# Side-chain substitutions in a minibinder for a Roadblock/LAMTOR2 protein

The target is a Roadblock/LAMTOR2 domain-containing protein from Demequina.

Target sequence: MAYAEILAVFTPVMDQRVLAAVMAMGGCKGRVILTSGGSLGVLDDTSDEMAARVGQVVSNFVKEMPVVVLDRRDGQISAVQWMQGVRGQSLPPGLALDSAPGVVLTLLSGGQEFDEVAGLHEDKVADARMSKWQAFRSLRAIAKDARGRMASGPAEDGSQQG

Starting binder sequence: PTLEQFFNQLFDIGKGIIPELVEILAEMAEKKKSPNREEYVQMAKDAKEYLEKVEATGSKKLQEELFDRLEVLLEKLNQ

The two are predicted to dock like this:
């Protein structure tokens, strides 16, 4: 019975490595799984302090997208929007979960443990327990890869002037 | 999120992370039991000087170069 508490963060970022690195740099340890609607980070620390920290950290990084912090305490589910480092409105759980990916609903309802889901989808899991150095390296590599793809994709001939 | 915004955020994050890494790597270099210890200590000193230039100028280019130097030092210290 001891594991009724869950703390998670959800954002429509489609690369689980991005959310994992952002969490790690902010000291928000846990694991991340990529879902059909975005990345879901599940925190090791379920405290209210961590809920505020992860909301601030993630929403400060993904400034154009809403970030939802989800928790389950004493059998109650709550959802709080964060935007640009600022705590927004609490959402009714039914509304917040109505359009959520099935994995989010299953984990919050207690239908499956994170380890069970992660074991089935190992290629979609990223570890947010990396060092700040490793997290920073990861984000830089992702950004450089994206820059390289944009330079290749938009310029078919590769010939370009400003 | 534009790619430029992403790089700008990384530059800002680097202002806090990179000084911490310079100190950690300098400490590792001082404690390394290796015939090359003096080389690693000098690399750490060079990185501290580079950090001063980055902080004085706010240059994204110099921060990138400093990061590359720290990667080389880390690789050598992990040998």
């Amino acid at each position: 019975m001891a594991y009724a508490e869950i703390l998670a963060v959800f954002t429509p970022v489609m690369d689980q490595r991005v959310l994992a690195a952002v969490m790690a740099m902010g000291g928000c340890k846990g694991r991340v799984i990529l879902t059909s609607g975005g990345s879901l980070g599940v925190l090791d620390d379920t405290s209210d302090e961590m809920a505020a920290r992860v909301g601030q950290v993630v929403s400060n990084f993904v400034k154009e997208m809403p970030v939802v912090v989800l928790d389950r305490r004493d059998g109650q589910i709550s959802a709080v929007q964060w935007m640009q480092g600022v705590r927004g409105q609490s959402l009714p759980p039914g509304l917040a979960l109505d359009s959520a990916p099935g994995v989010v609903l299953t984990l919050l309802s207690g239908g499956q443990e994170f380890d069970e889901v992660a074991g089935l989808h190992e290629d979609k899991v990223a570890d947010a327990r990396m060092s700040k150095w490793q997290a920073f390296r990861s984000l830089r590599a992702i950004a450089k890869d994206a820059r390289g793809r944009m330079a290749s994709g938009p310029a078919e001939d590769g010939s370009q002037q400003g | 999120p534009t790619l430029e915004q992403f790089f700008n955020q990384l530059f800002d994050i680097g202002k806090g992370i990179i000084p911490e890494l310079v100190e950690i790597l300098a400490e590792m270099a001082e404690k390394k039991k290796s015939p090359n210890r003096e080389e690693y200590v000098q690399m750490a000193k060079d990185a501290k000087e580079y950090l001063e230039k980055v902080e004085a100028t706010g240059s994204k280019k110099l921060q990138e170069e400093l990061f590359d130097r720290l990667e080389v030092l880390l690789e050598k210290l992990n040998q």

All structures and binding effects here are computed rather than measured, and they may be mistaken.

Variant 1. F6V shrinks a helix 1 residue that has no stable target contact. According to the prediction, the variant binds worse than the starting sequence, which remains the working design. It cannot be placed reliably on the target, and the contacts do not explain why.

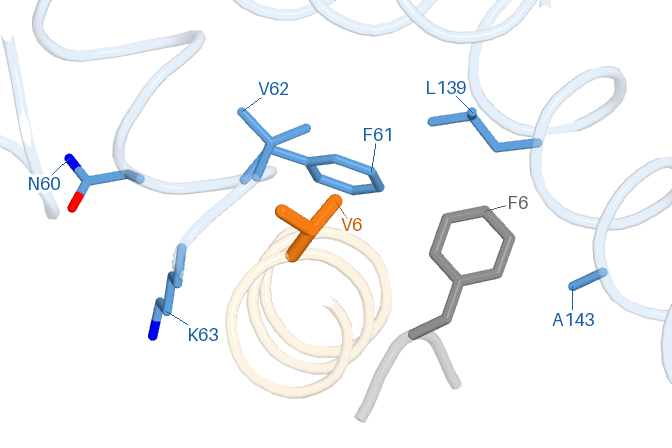
F6V overlaid on the earlier pose, with the old side chain gray, the new one orange, and target residues including F61, L139 and A143 blue. These views use one predicted model apiece and draw its polar contacts as dashes; the text counts only contacts that most of the models share.

Variant 2. L3Q makes another helix 1 position without a regular partner polar. The predicted effect on target engagement is negligible, and leucine stays. Q3 meets target R149 in a different binding pose, apparently without net benefit.

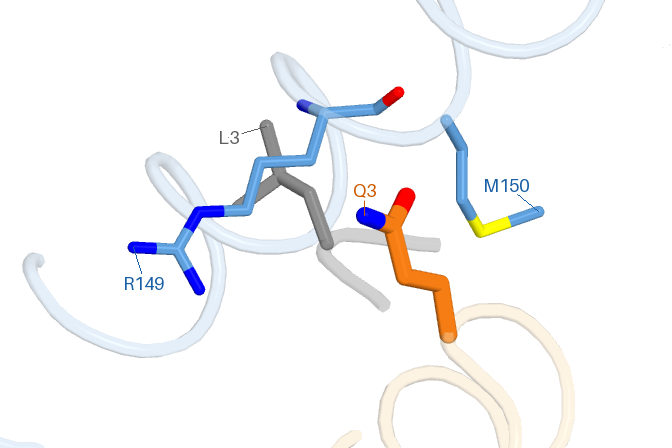
L3Q beside target R149 and M150, with the old binder superposed on the new pose.

Variant 3. F7E replaces a helix 1 phenylalanine that makes no lasting target contact. Carrying it, the binder is greatly improved in predicted binding and becomes the working design. The pose shifts, and E7 forms a salt bridge with target R147. This charge pairing probably drives the gain, even though binder E64 loses its bridge to target R140.

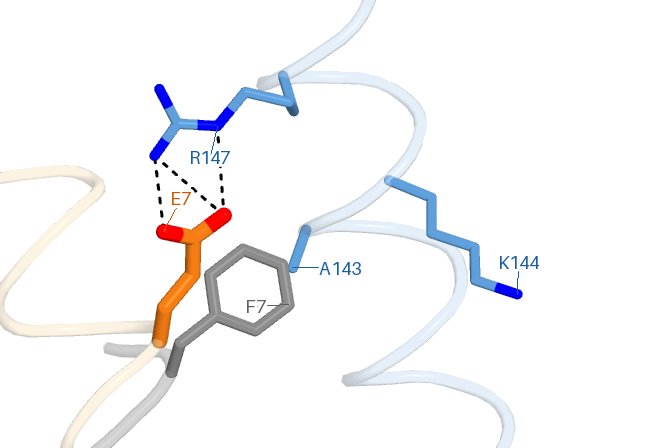
F7E with target A143, K144 and R147.

Variant 4. F67L alters a helix 3 residue lying against target W133, F136, R137 and R140. Neither the variant nor the working design is clearly the better predicted binder, so F67 stays. Leucine keeps these partners except R137, suggesting that a smaller hydrophobic group suffices. Elsewhere, binder E64 regains target R140, while binder I18 leaves target F136.

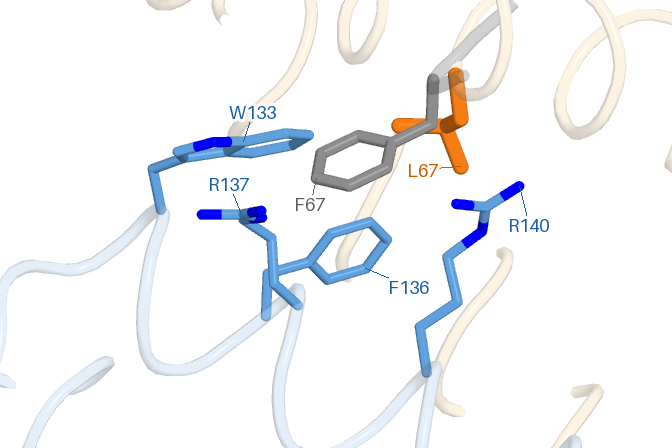
F67L with target W133, F136, R137 and R140.

Variant 5. P1V/E7K changes the binder's unengaged first residue and the glutamate paired with target R147. The variant is predicted to bind far worse than the working design. In a shifted pose, V1 touches target M65 and K7 brings a positive charge close to R147. Repulsion is the likely cause, although the substitutions are not tested separately.

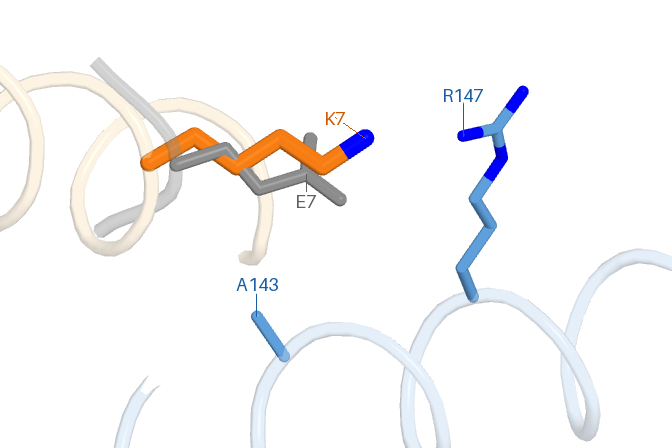
E7K with target A143 and R147.

Variant 6. F6W/Q9F enlarges two helix 1 residues. F6 now rests on target F61, L139 and A143, while Q9 touches F61 and hydrogen-bonds to its backbone. Computed engagement falls sharply relative to the working design. No reliable pose emerges, perhaps because one or both larger rings crowd the interface.

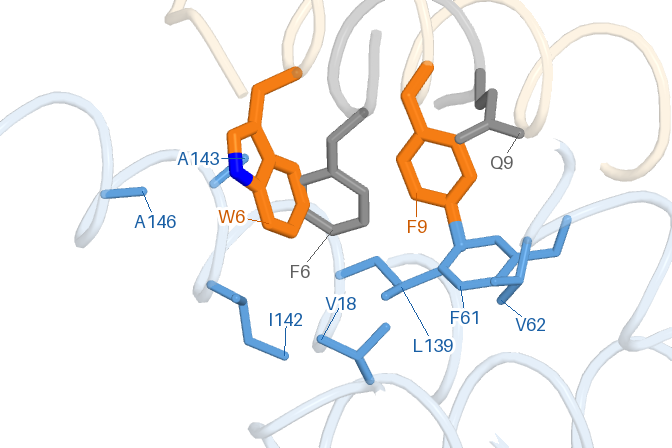
F6W/Q9F with target V18, F61, L139 and A143.

Variant 7. Q9M removes the amide that bonds to the backbone of target F61. With this substitution, the binder is much improved in predicted binding and becomes the working design. M9 settles against target V13 and M65, whose nonpolar surfaces plausibly suit a flexible hydrophobic chain. The pose shifts, bringing binder L3, E4 and F6 onto target R149, M150 and D15, respectively. In exchange, L3 leaves target R147, and F6 leaves target F61 and L139.

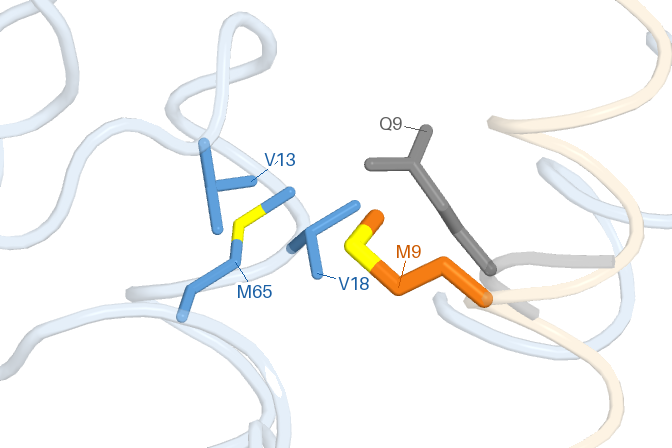
Q9M with target V13, V18 and M65, the old binder superposed on the new pose.

Variant 8. I24D puts a charge where helix 1 leans on target K132 and W133. Of the two, the working design is by far the better predicted binder. D24 holds no steady contact, and the binder shifts, giving up the new contacts of L3, E4 and F6. A short carboxylate probably cannot replace nonpolar packing, even near a lysine.

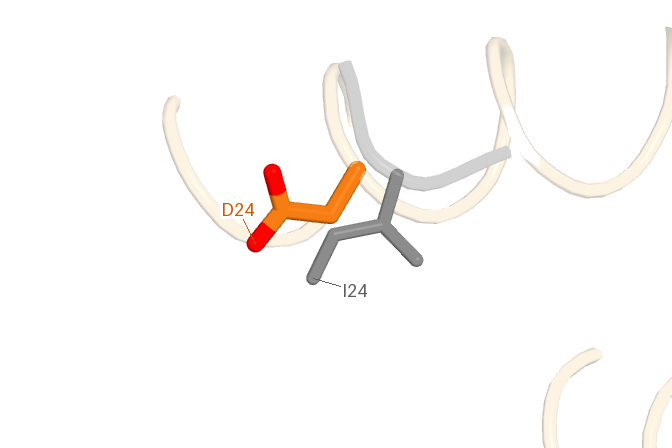
I24D, with the old binder superposed on the new pose and no target residue near enough to draw.

Variant 9. L3E/E7N changes two residues that share target A146 and M150, with L3 also touching target R149 and E7 bridging to target R147. The prediction has the variant binding worse than the working design. E3 forms a salt bridge with R149, and both new residues touch M150. The new bridge seemingly fails to repay the loss of the R147 pairing and A146 packing, though the individual effects are unresolved.

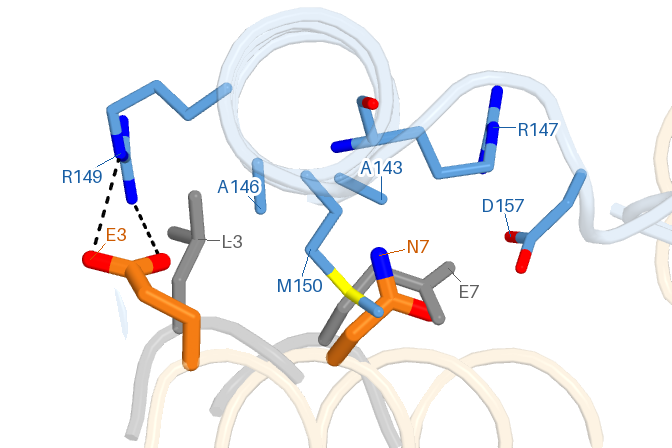
L3E/E7N with target A146, R147, R149 and M150.

Variant 10. E64D shortens the binder's helix 3 glutamate, which now bridges target R140 and R147. Modelled engagement is greatly reduced relative to the working design. The pose shifts and D64 retains only R140. Since the charge is unchanged, reach probably matters, with glutamate's extra methylene letting it serve both arginines.

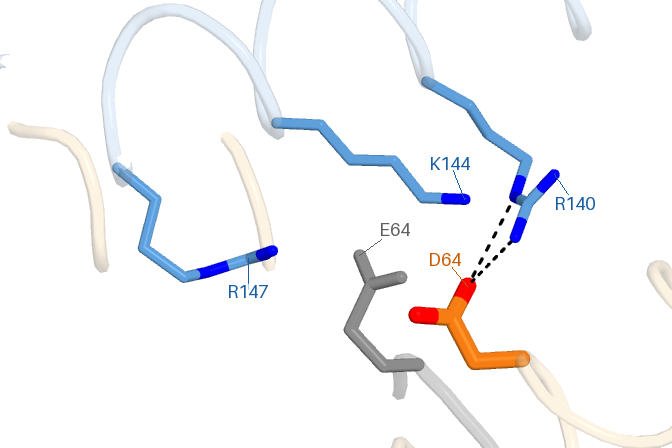
Binder E64D with target R140, K144 and R147.

Variant 11. E7I/L77M replaces the glutamate lying along target A146, R147 and M150, together with a helix 3 leucine that has no regular target partner. Carrying both, the binder is severely impaired in predicted binding compared with the working design. I7 keeps the packing but cannot form the salt bridge, and M77 remains unengaged. The missing charge is the likelier cause, though an effect of M77 is not excluded.

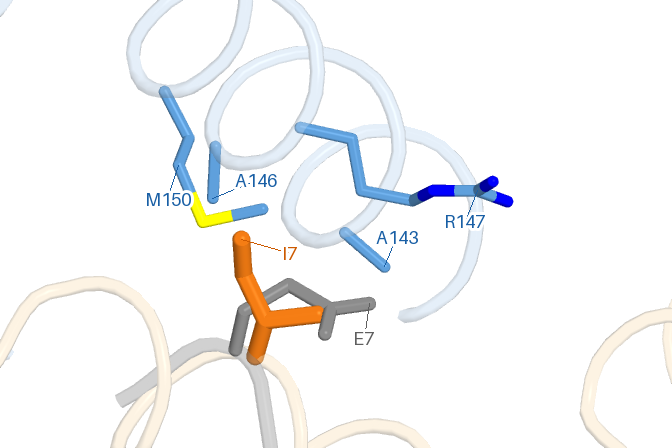
E7I with target A146, R147 and M150.

Variant 12. L25Y enlarges a helix 1 residue that only grazes target W133. Between this variant and the working design, the prediction strongly favors the working design. Y25 hydrogen-bonds to W133, but the binder shifts, breaking the contacts of L3, E4 and F6 with target R149, M150 and D15. Accommodating the ring may cost more than the bond returns.

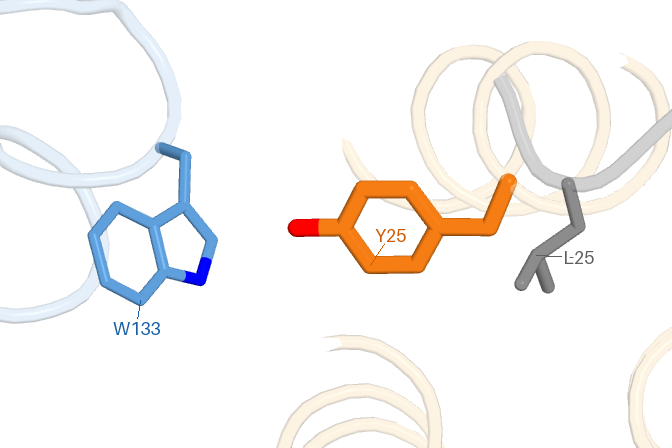
L25Y beside target W133, with the old binder superposed on the new pose.

Variant 13. E7D/E71Q shortens the partner of target R147 and neutralizes a helix 3 glutamate that touches target F136 and bridges target R137 and R140. The variant is predicted to bind far worse than the working design. In a shifted pose, D7 keeps its bridge but loses its packing, while Q71 merely touches R137. Either loss could account for the decline.

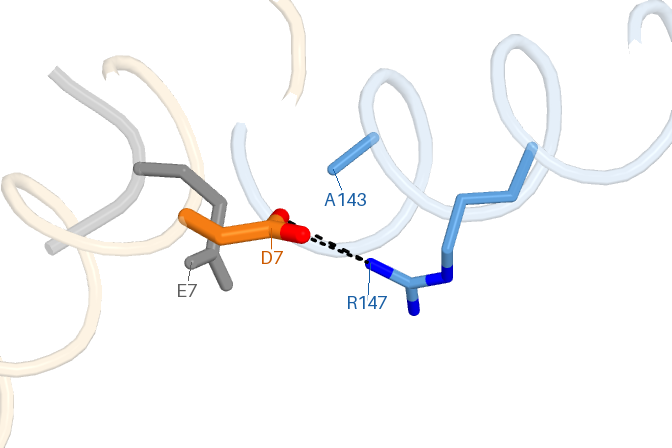
E7D with target A143 and R147, the old binder superposed on the new pose.

Variant 14. F6Y adds a hydroxyl to the ring seated among target D15, V18, I142 and A146. Predicted engagement drops steeply relative to the working design. Y6 keeps only V18 and I142 as the pose shifts, suggesting that this largely nonpolar site accommodates the hydroxyl poorly.

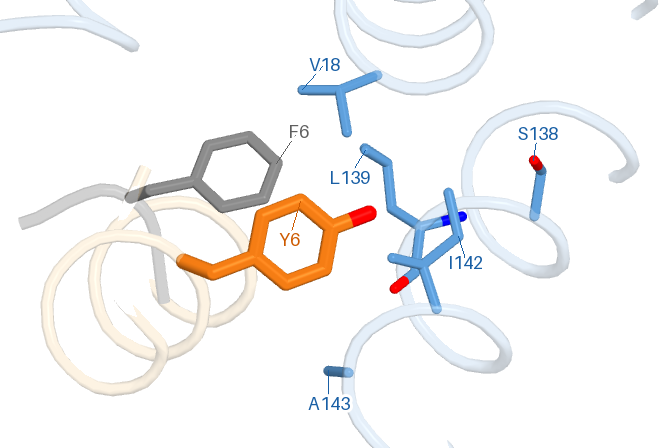
F6Y with target V18, L139 and I142, the old binder superposed on the new pose.

Variant 15. L21M/E64D changes a helix 1 leucine resting on target W133 and F136 and again shortens the acid spanning target R140 and R147. With this pair, the binder is impaired in computed binding relative to the working design. The pose shifts, M21 keeps only W133, and D64 keeps only R140. Lost reach again offers an explanation. The penalty is milder than for E64D alone, for reasons the contacts leave unclear.

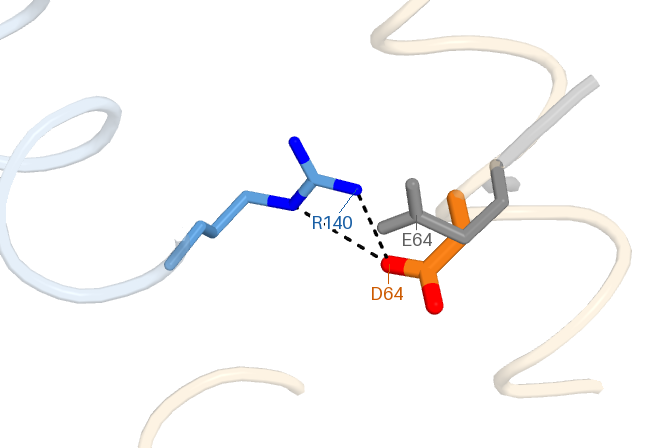
Binder E64D beside target R140, with the old binder superposed on the new pose.

Variant 16. E64L puts a nonpolar side chain at the binder position that bridges target R140 and R147. Of the two, the working design is expected to be much the better binder. The variant has no dependable pose, plausibly because leucine can pair with neither arginine's charge.

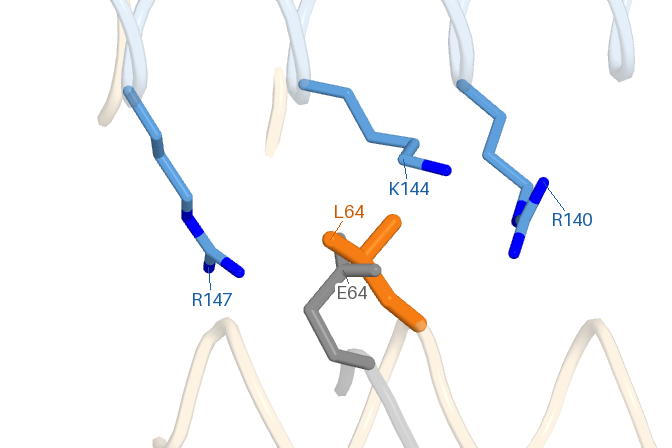
Binder E64L with target R140, K144 and R147.

Variant 17. P1M/I17F changes the unengaged first residue and a helix 1 isoleucine touching target M25, F61 and L139. According to the prediction, the variant binds better than the working design, and it takes that place. F17 keeps those partners and adds target A21, V22 and F136, while M1 takes over target M65 from binder M9. Fuller hydrophobic packing is a likely reason, but neither substitution can be credited alone.

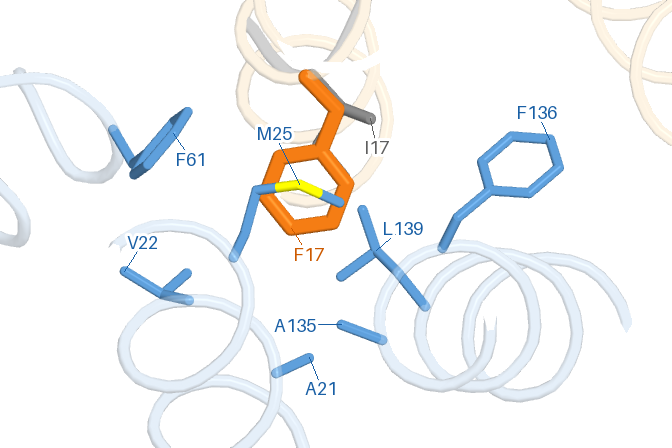
I17F with target A21, V22, M25, F61, F136 and L139.

The best design overall carries P1M/F7E/Q9M/I17F. It has a confidently modelled interface and is predicted to bind far better than the starting sequence.

Final binder sequence: MTLEQFENMLFDIGKGFIPELVEILAEMAEKKKSPNREEYVQMAKDAKEYLEKVEATGSKKLQEELFDRLEVLLEKLNQ

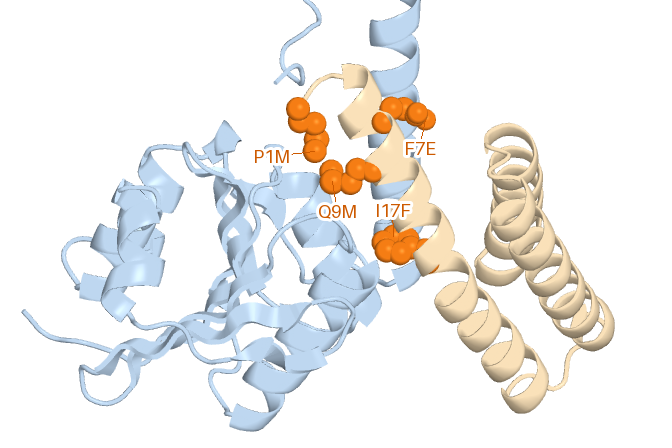
The final complex, with the target pale blue, the binder pale orange, and side chains that differ from the start as orange spheres.

The predictions favor a binder that combines a hydrophobic helix face with long acidic side chains. On helix 1, F6, L10, I13 and F17 cover the target's nonpolar surface around V18, V22, F61, L139 and I142. Methionine suits binder position 9, near target V13, and isoleucine is preferred to aspartate at position 24. Binder L21, F67, L70 and L74 cover the target's W133 and F136 patch, with leucine serving about as well as phenylalanine at 67.

Glutamate is favored at binder positions 7 and 64, which together engage target R147 and R140, apparently through length as well as charge. Binder E71 pairs with target R137 and R140, although its contribution is not isolated. The predictions argue against shortening, neutralizing or reversing these acids, replacing binder F6, or placing tyrosine at position 25. They also suggest that a new hydrogen bond or salt bridge is worth little when established contacts are lost to make it.